Fitting an antibody to an Mrr domain protein

How does an antibody grip a surface where acidic and basic side chains sit beside greasy ones? Charges need partners to repay the cost of shedding water, while hydrophobic groups need a close fit. That is the problem at this site on a restriction endonuclease type IV Mrr domain-containing protein from Nitrososphaerota.

Target sequence: MDSSISIPDEHKGLVRKLMEHFESMGLIVTCACSGYVDCEKVKIFEPDVRARDVNQELDYIGEAKTCGNINNQYTKQQFQEFANKVMTSGKSIGKDVPFYIIISKGCESELHQVLIELGLENRKNIHII

Starting antibody Fv: VH: QVQLLESGAELARPGASVKLSCKASGYTFTDRYMQWVRQRPGQGLEWIGAIYPYDGSTRYSQKFKGKATLTADTSSSTASMQLSSLASEDSAVYYCARSGDSLDYWGQGTSVTVSS VL: DIQMTQSPSSLSASLGGKVTITCKANQDTIRLTAWYQHKPGKGPRLLIYYASYLKSGISSRFSGSGSGRDYSFSISNLEPEDAATYYCLQHYRRLVTFGGGTKLEIK

Predicted complex (target, then binder):
């Protein structure tokens, strides 16, 4: 078994992929947990990445989870709050904030089960990448 | 429309304390950090600190630790800053500013004058 | 700690001219540079955010650019009301740092 990849390094890799995904969409990445600029919270939860569509004044939230960190009470509360965030000002007032989730390969079924448990499986603002 | 209304001018003696307030309207007060900035006469802008009104968590510039104390009252949508042990160098105009796309809305400023 | 070097500290320019002000950080940022105009007796006014985005309602005579550590801000077709002090702002690990300011005089 190769032990060269630790959970913190795996999580950093997922965060980087998430940042790159937002950049490929033409968004401005405004913060990242592994970067030098910490993200503003949603209630008590700090997103792993935030990005912004400046022209629409629409915020984007991203979260990276390794497989061992998907099915727990903290993650469930976090996903509920991120999924239910709504724009409160600007051109996009009232729109759901797009919520992007990236996970380690091999735990897709676990993620889907957590989203089903939370009642989030049909939410249009949730994007799994 | 976002507005930040700061409290009136303060005159204080050395060693006293004052409390400045900043009442927010036109947005959800608990969603955004509130920043505090001062400008001494003839000087540039200095960042003091920030508060997240939802949970009351704060950050301070090292220079202002022990000098400034930030609080927020969510029921009145008011952020406050207490300045303690006032000295002549604390004479300045003090601003509150909301975080958004940068510090996008500012109060009008509160003048604090410390004189013997 | 992030340190900001704003240059020049003051300048004088003619109506209709163009000026450029720079702000250099001692560490990379992710383009969270903003530029503010400050006149006596008023609160600062946001002009440019995220290095290059013009705030709604602000004249297109103002512009900004840069990345990494190096950011610049320009005013074209100078008007009398542009006389003010201008500041850059950077964020780093939830700390906010202003540049030292640039006092612009219109002659």
């Amino acid at each position: 078994m190769d032990s060269s990849i630790s959970i913190p390094d795996e999580h950093k890799g997922l965060v980087r992929k998430l940042m790159e995904h937002f950049e490929s969409m033409g968004l401005i990445v405004t913060c990242a947990c592994s970067g030098y600029v910490d993200c503003e919270k949603v209630k008590i939860f700090e997103p792993d990445v935030r990005a912004r569509d400046v022209n629409q004044e629409l915020d984007y939230i991203g979260e990276a989870k390794t497989c061992g960190n998907i099915n727990n009470q903290y993650t469930k509360q976090q996903f509920q709050e991120f999924a239910n965030k709504v724009m409160t000002s600007g051109k996009s007032i009232g729109k759901d904030v797009p919520f992007y989730i990236i996970i380690s390969k091999g735990c897709e079924s676990e993620l889907h089960q957590v989203l089903i448990e939370l009642g989030l499986e049909n939410r249009k603002n949730i994007h799994i990448i | 429309q976002v507005q930040l209304l700061e409290s009136g001018a303060e005159l204080a003696r050395p060693g006293a304390s004052v409390k400045l307030s900043c009442k927010a309207s036109g947005y959800t007060f608990t969603d955004r950090y509130m920043q505090w900035v001062r400008q001494r006469p003839g000087q540039g802008l200095e960042w003091i600190g920030a508060i997240y009104p939802y949970d009351g968590s704060t950050r301070y510039s090292q220079k202002f630790k022990g000098k400034a104390t930030l609080t927020a009252d969510t029921s009145s949508s008011t952020a406050s800053m207490q300045l303690s042990s006032l000295a002549s160098e604390d004479s300045a105009v003090y601003y509150c500013a909301r975080s958004g796309d940068s510090l996008d809305y500012w109060g009008q400023g509160t003048s604090v004058t410390v004189s013997s | 700690d992030i340190q900001m070097t704003q240059s020049p500290s003051s300048l004088s320019a003619s109506l209709g001219g163009k000026v450029t002000i720079t702000c250099k950080a001692n560490q990379d940022t992710i383009r969270l540079t903003a530029w503010y105009q400050h006149k006596p007796g008023k609160g600062p006014r946001l002009l440019i955010y995220y290095a290059s985005y013009l705030k709604s309602g602000i004249s297109s005579r103002f512009s900004g650019s840069g990345s990494g550590r190096d950011y610049s801000f320009s005013i074209s077709n100078l008007e009398p009301e542009d006389a003010a002090t201008y500041y850059c702002l950077q964020h780093y690990r939830r700390l906010v740092t202003f540049g030292g300011g640039t006092k612009l005089e219109i002659k």

All structures and binding effects here are computed predictions, with no experimental measurements behind them. Binder residues are labelled VH or VL and numbered sequentially along each chain.

At the start, VH mostly faces charged target residues, including E40, K41, K43, R52 and K85. VL covers target I28, T30, Y36, V37 and V54 and reaches the acidic D38 and E46. Each variant is made from, and compared with, the best design so far, called the incumbent.

Q: VH D101, in CDR-H3, lies against target R52 and forms a salt bridge with it. What does D101→P do?

A: Computed binding goes down sharply, and the variant cannot be placed reliably on the target. Proline removes the charge and restricts the backbone, and either could be responsible.

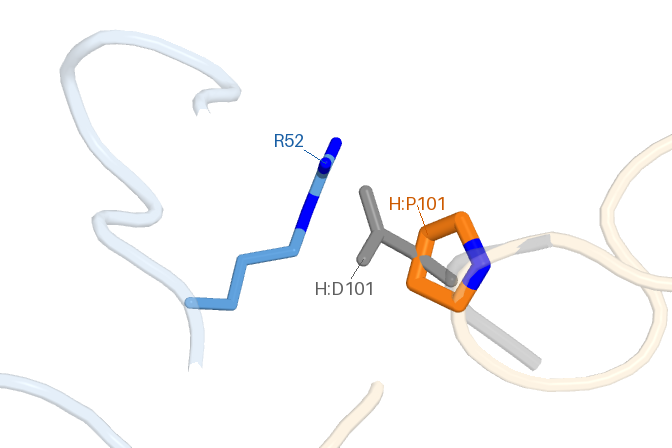
VH D101→P is overlaid on the earlier pose beside target R52, with the old side chain gray, the new one orange and the target blue. Throughout, dashed lines are the polar contacts of just the one model drawn; some don't hold up in repeat predictions, and the text doesn't count them.

Q: VH S99, also in CDR-H3, only grazes target E40. How does S99→D fare?

A: It is predicted to diminish binding. The modelled pose is uncertain, but repulsion between the new carboxylate and target E40 is a plausible cause.

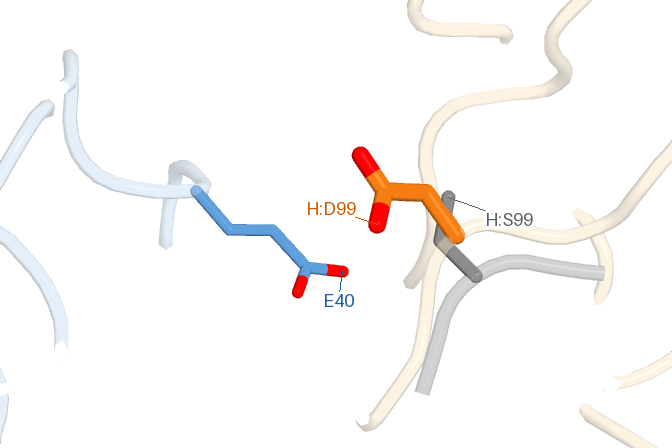
VH S99→D is shown with target E40.

Q: VH Y52, in CDR-H2, rests on target K41 and hydrogen bonds to the backbone of K41 and K43. What comes of Y52→M?

A: The mutation is predicted to be very damaging, and no dependable pose emerges. Methionine has neither a flat ring nor a hydroxyl, so it probably gives up both packing and hydrogen bonding.

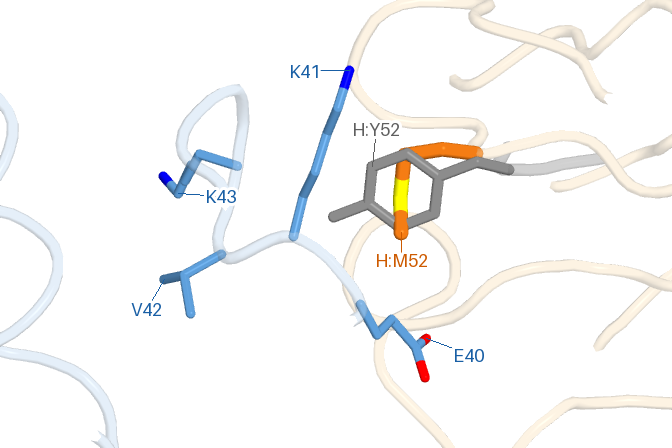
VH Y52→M appears with target E40, K41, V42 and K43.

Q: VL I30, in CDR-L1, contacts target T30 and V37, while VL Y53, in CDR-L2, contacts target I28 and V54. What if I30→K and Y53→F come together?

A: Computed binding goes down. VL K30 shifts to target Y36, and VL F53 keeps only target V54. VL Y92 gains a backbone hydrogen bond with target V37, but VL L32 loses contact with that valine and VL R94 loses its salt bridge to target E46. Thinner hydrophobic coverage may explain the result, though neither mutation can be blamed alone.

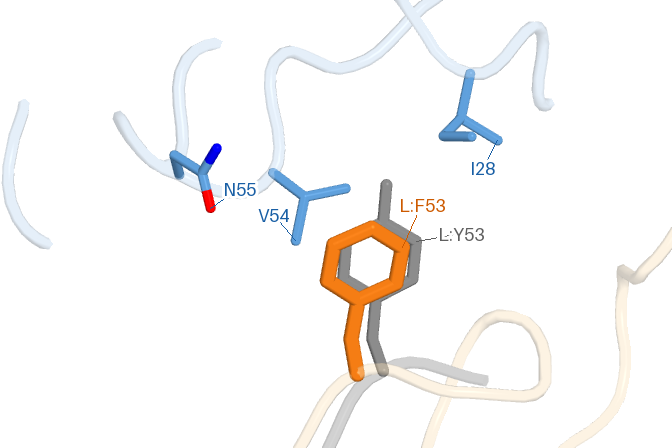
VL Y53→F is shown with target I28, V54 and N55.

Q: VH D101 pairs with target R52, and VL Y92, in CDR-L3, leans on target Y36. What happens with VH D101→I plus VL Y92→K?

A: The pair is predicted to destabilize the complex greatly, leaving the pose unresolved. Removing an acid from one contact and an aromatic ring from the other could both be costly.

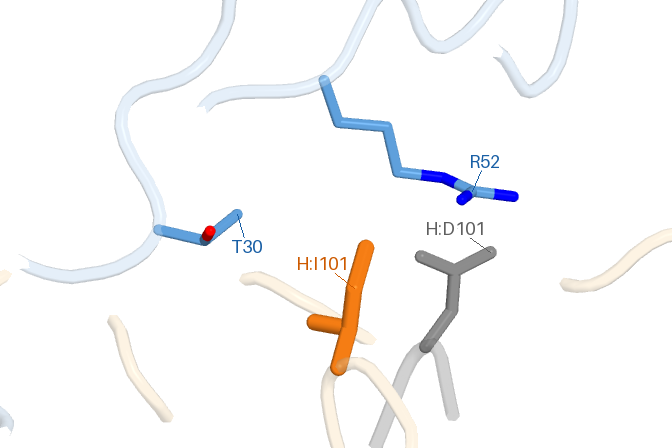
VH D101→I appears with target T30 and R52.

Q: VL Y53 spans target I28 and V54. What is the effect of Y53→V?

A: Computed binding goes down steeply. There is no trustworthy pose to inspect, but valine, although hydrophobic, may be too short to cover both residues.

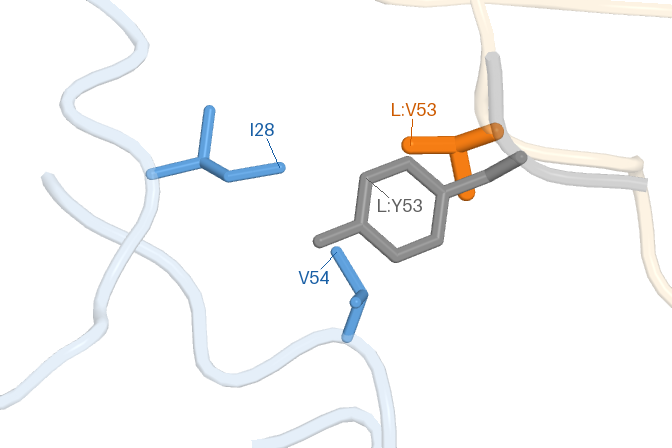
VL Y53→V is shown with target I28 and V54.

Q: VH S57, in CDR-H2, makes only glancing contact with target K41. How does S57→D do?

A: It is predicted to boost binding, and this variant becomes the incumbent. VH D57 forms a salt bridge with target K41, which already pairs with VH D55. This aspartate faces an opposite charge, probably explaining why it fares differently from the one at VH position 99.

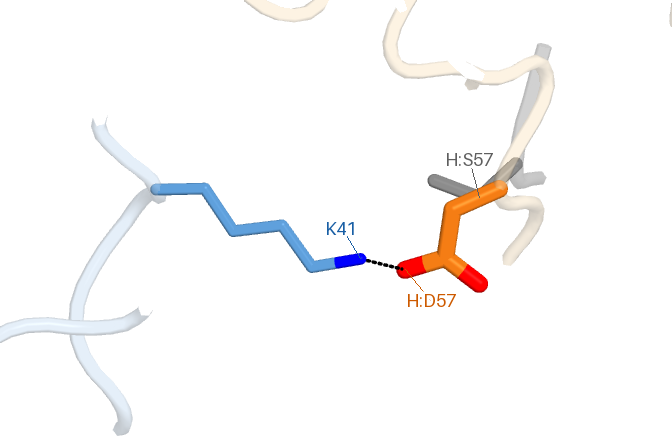
VH S57→D appears beside target K41.

Q: VL Y50, in CDR-L2, now covers target I28, T30 and V54. VL R93, in CDR-L3, makes backbone hydrogen bonds with target Y36 and D38 and a salt bridge with D38. What follows from Y50→I with R93→F?

A: Together they are predicted to diminish binding severely, and the new contacts cannot be assigned with confidence. The cause could be the lost ring, the lost charge or both.

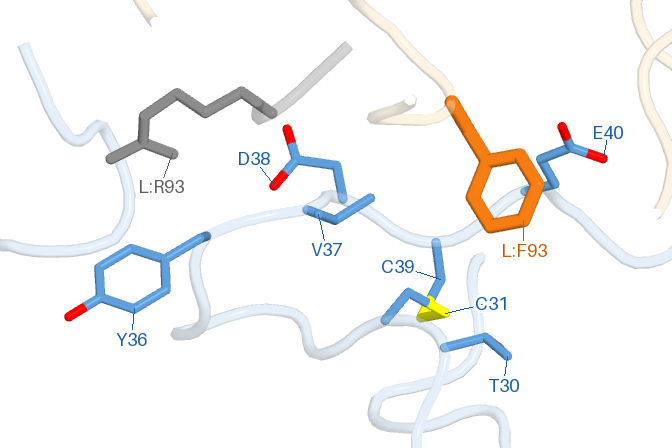
VL R93→F is overlaid on the earlier pose, with target residues including Y36, V37 and D38.

Q: VH Y52 holds the target backbone at K41 and K43, and VL H91, in CDR-L3, touches target V37. What about VH Y52→W with VL H91→V?

A: Computed binding goes up, and both mutations join the incumbent. VH W52 still lies against target K41 and keeps the hydrogen bond to K43, though not the one to K41. VL V91 maintains contact with target V37. A broader ring may suit the lysine's hydrocarbon stem, and valine may suit its nonpolar neighbour, but this variant cannot apportion the credit.

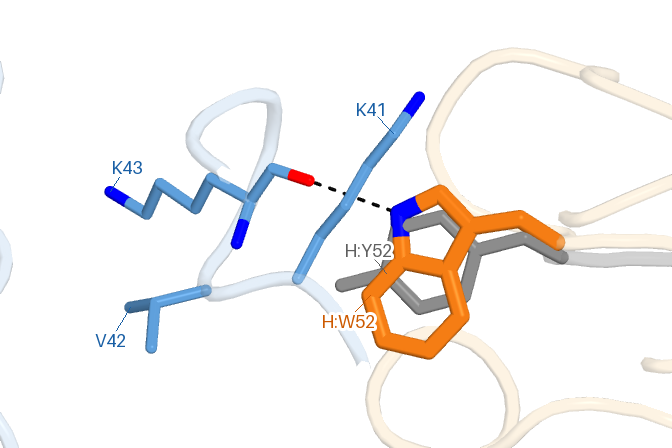
VH Y52→W is shown with target K41, V42 and K43.

Q: VL L95, in CDR-L3, has no lasting contact with the target. What does L95→P bring?

A: It is predicted to stabilize the complex greatly and is carried forward. Proline makes no consistent target contact either. Elsewhere, VH D31 regains a salt bridge to target K85 seen in the starting design, VH W52 reaches target E40, and VH R59 meets target D38. Meanwhile, VL D28 leaves target Y36, and VL L32 leaves target T30 and V37. Proline may stiffen the loop and adjust how the whole Fv sits, though the contacts alone do not establish this.

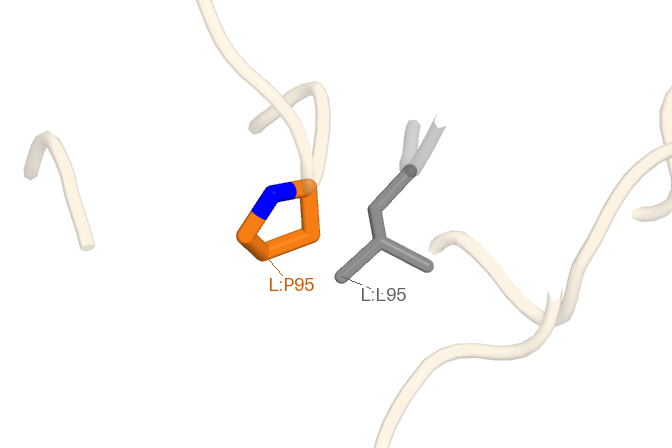
VL L95→P is shown with no target residue near enough to draw.

Q: VH D31, in CDR-H1, makes that salt bridge with target K85. How does D31→P turn out?

A: It is predicted to be damaging. VH P31 merely brushes target E40. VH Y33 gains a hydrogen bond to the target's C39 backbone and VH D101 adds packing against target R52, but these apparently do not repay the lost charge pair or any strain from proline.

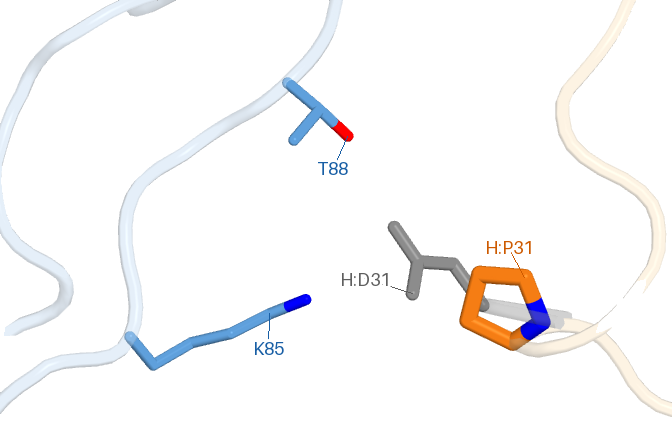
VH D31→P appears with target K85 and T88.

Q: VH W52 lies across target E40 and K41 and hydrogen bonds to the K43 backbone. What happens on restoring tyrosine with W52→Y?

A: Computed binding goes down. Tyrosine contacts target K41 and bonds to its backbone, but lacks the E40 and K43 contacts. VH D55 also loses its packing against target I44, as does VH R59 against target D38. This single mutation shows that the predictions favor tryptophan in this incumbent, perhaps for its larger surface.

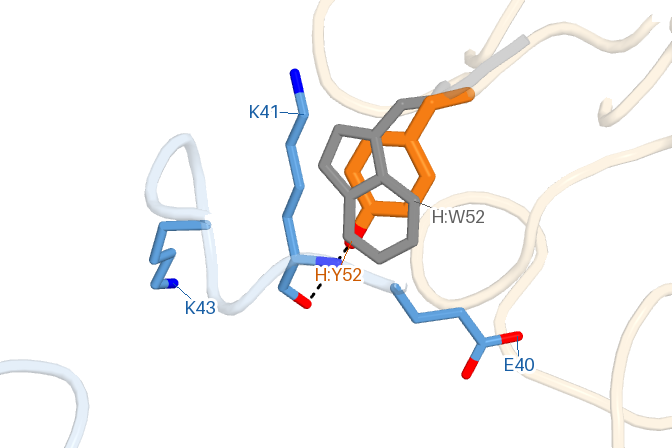
VH W52→Y is shown with target E40, K41 and K43.

Q: VH W52 engages target E40, K41 and K43, while the framework residue VL Y49 sits against target V54. What do VH W52→N and VL Y49→M do together?

A: They are predicted to destabilize the complex. Asparagine keeps only the hydrogen bond to target K43, and methionine scarcely reaches target V54. New hydrogen bonds join VH Y33 to the target's K41 backbone and VH S99 to target E40, but VH D31 loses its bridge to target K85 and VH R59 its packing against target D38. Losing two aromatic surfaces probably contributes, in unknown shares.

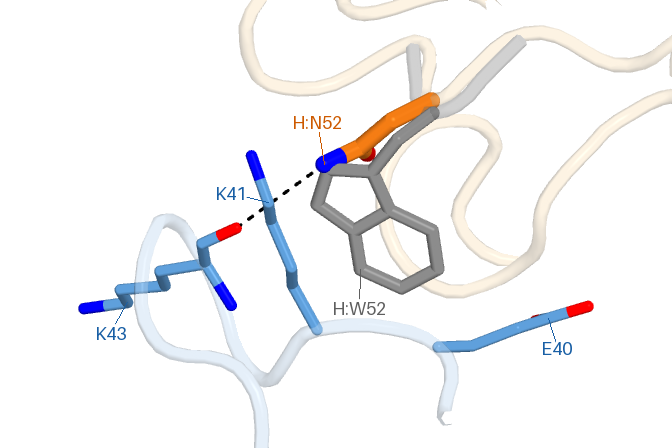
VH W52→N appears with target E40, K41 and K43.

Q: VH Y54, in CDR-H2, nestles against target K43 and I44. What is the result of Y54→S?

A: The mutation is predicted to diminish binding. Serine only skims target K43 and no longer meets I44, suggesting that a hydroxyl without the ring cannot fill this space.

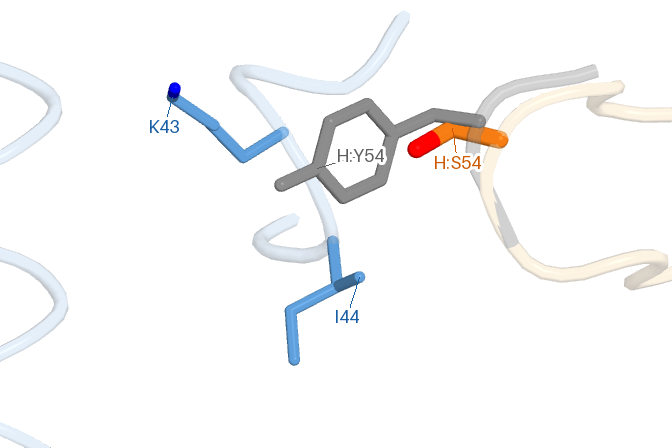
VH Y54→S is shown with target K43 and I44.

Q: VH D101 still forms its salt bridge with target R52. How does D101→P fare in the present incumbent?

A: Computed binding goes down, though less drastically than in the starting design. Proline has no persistent contact with the target. The salt bridge still seems valuable, but the surrounding interface may now cushion its loss.

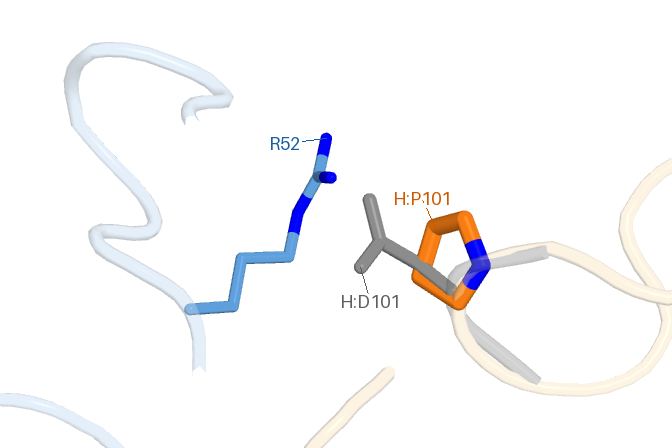
VH D101→P appears beside target R52.

Q: VL Y92 rests on target Y36 and shares a backbone hydrogen bond with target V37. What does Y92→F do?

A: It is predicted to be tolerated, with computed binding about level, so the incumbent stays. Phenylalanine preserves both contacts, which suggests that the hydroxyl adds little.

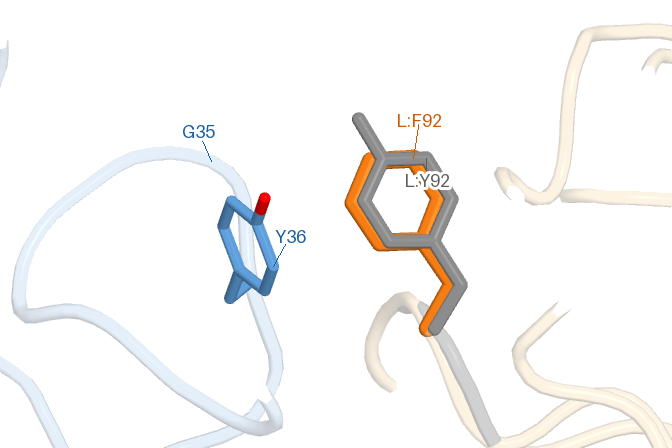
VL Y92→F is shown with target G35 and Y36.

The best design overall carries VH Y52→W, VH S57→D, VL H91→V and VL L95→P. Its predicted binding is far better than that of the starting Fv, and its interface is modelled with confidence.

Final sequence: VH: QVQLLESGAELARPGASVKLSCKASGYTFTDRYMQWVRQRPGQGLEWIGAIWPYDGDTRYSQKFKGKATLTADTSSSTASMQLSSLASEDSAVYYCARSGDSLDYWGQGTSVTVSS VL: DIQMTQSPSSLSASLGGKVTITCKANQDTIRLTAWYQHKPGKGPRLLIYYASYLKSGISSRFSGSGSGRDYSFSISNLEPEDAATYYCLQVYRRPVTFGGGTKLEIK

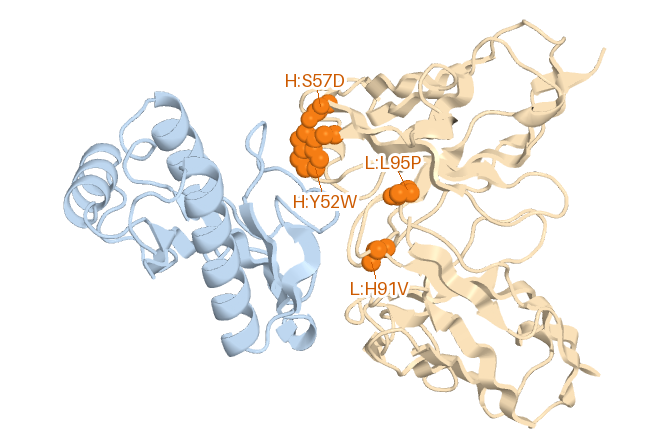
The whole final complex is shown with the target pale blue, the binder pale orange and the side chains that differ from the start as orange spheres.

So what does this target want? The predictions favor acids opposite its basic residues: VH D31 at target K85, VH D55 and D57 at target K41, and VH D101 at target R52. In the final model, basic residues answer its acids, with VH R59 bridging to target D38 and E46, and VL R94 to target D38.

They also favor broad aromatic contacts. Tryptophan is the preferred residue among those tried at VH 52, and VH Y54 covers target K43 and I44. VL Y49, Y50 and Y53 blanket the patch around target V54, although only Y53 is tested alone. At VL 92, either tyrosine or phenylalanine serves against target Y36, and behind the contacts, proline is strongly favored at VL 95.

The predictions argue against trading the interface rings for smaller or more flexible side chains, placing an acid at VH 99 beside target E40, and putting proline where an aspartate already makes a salt bridge.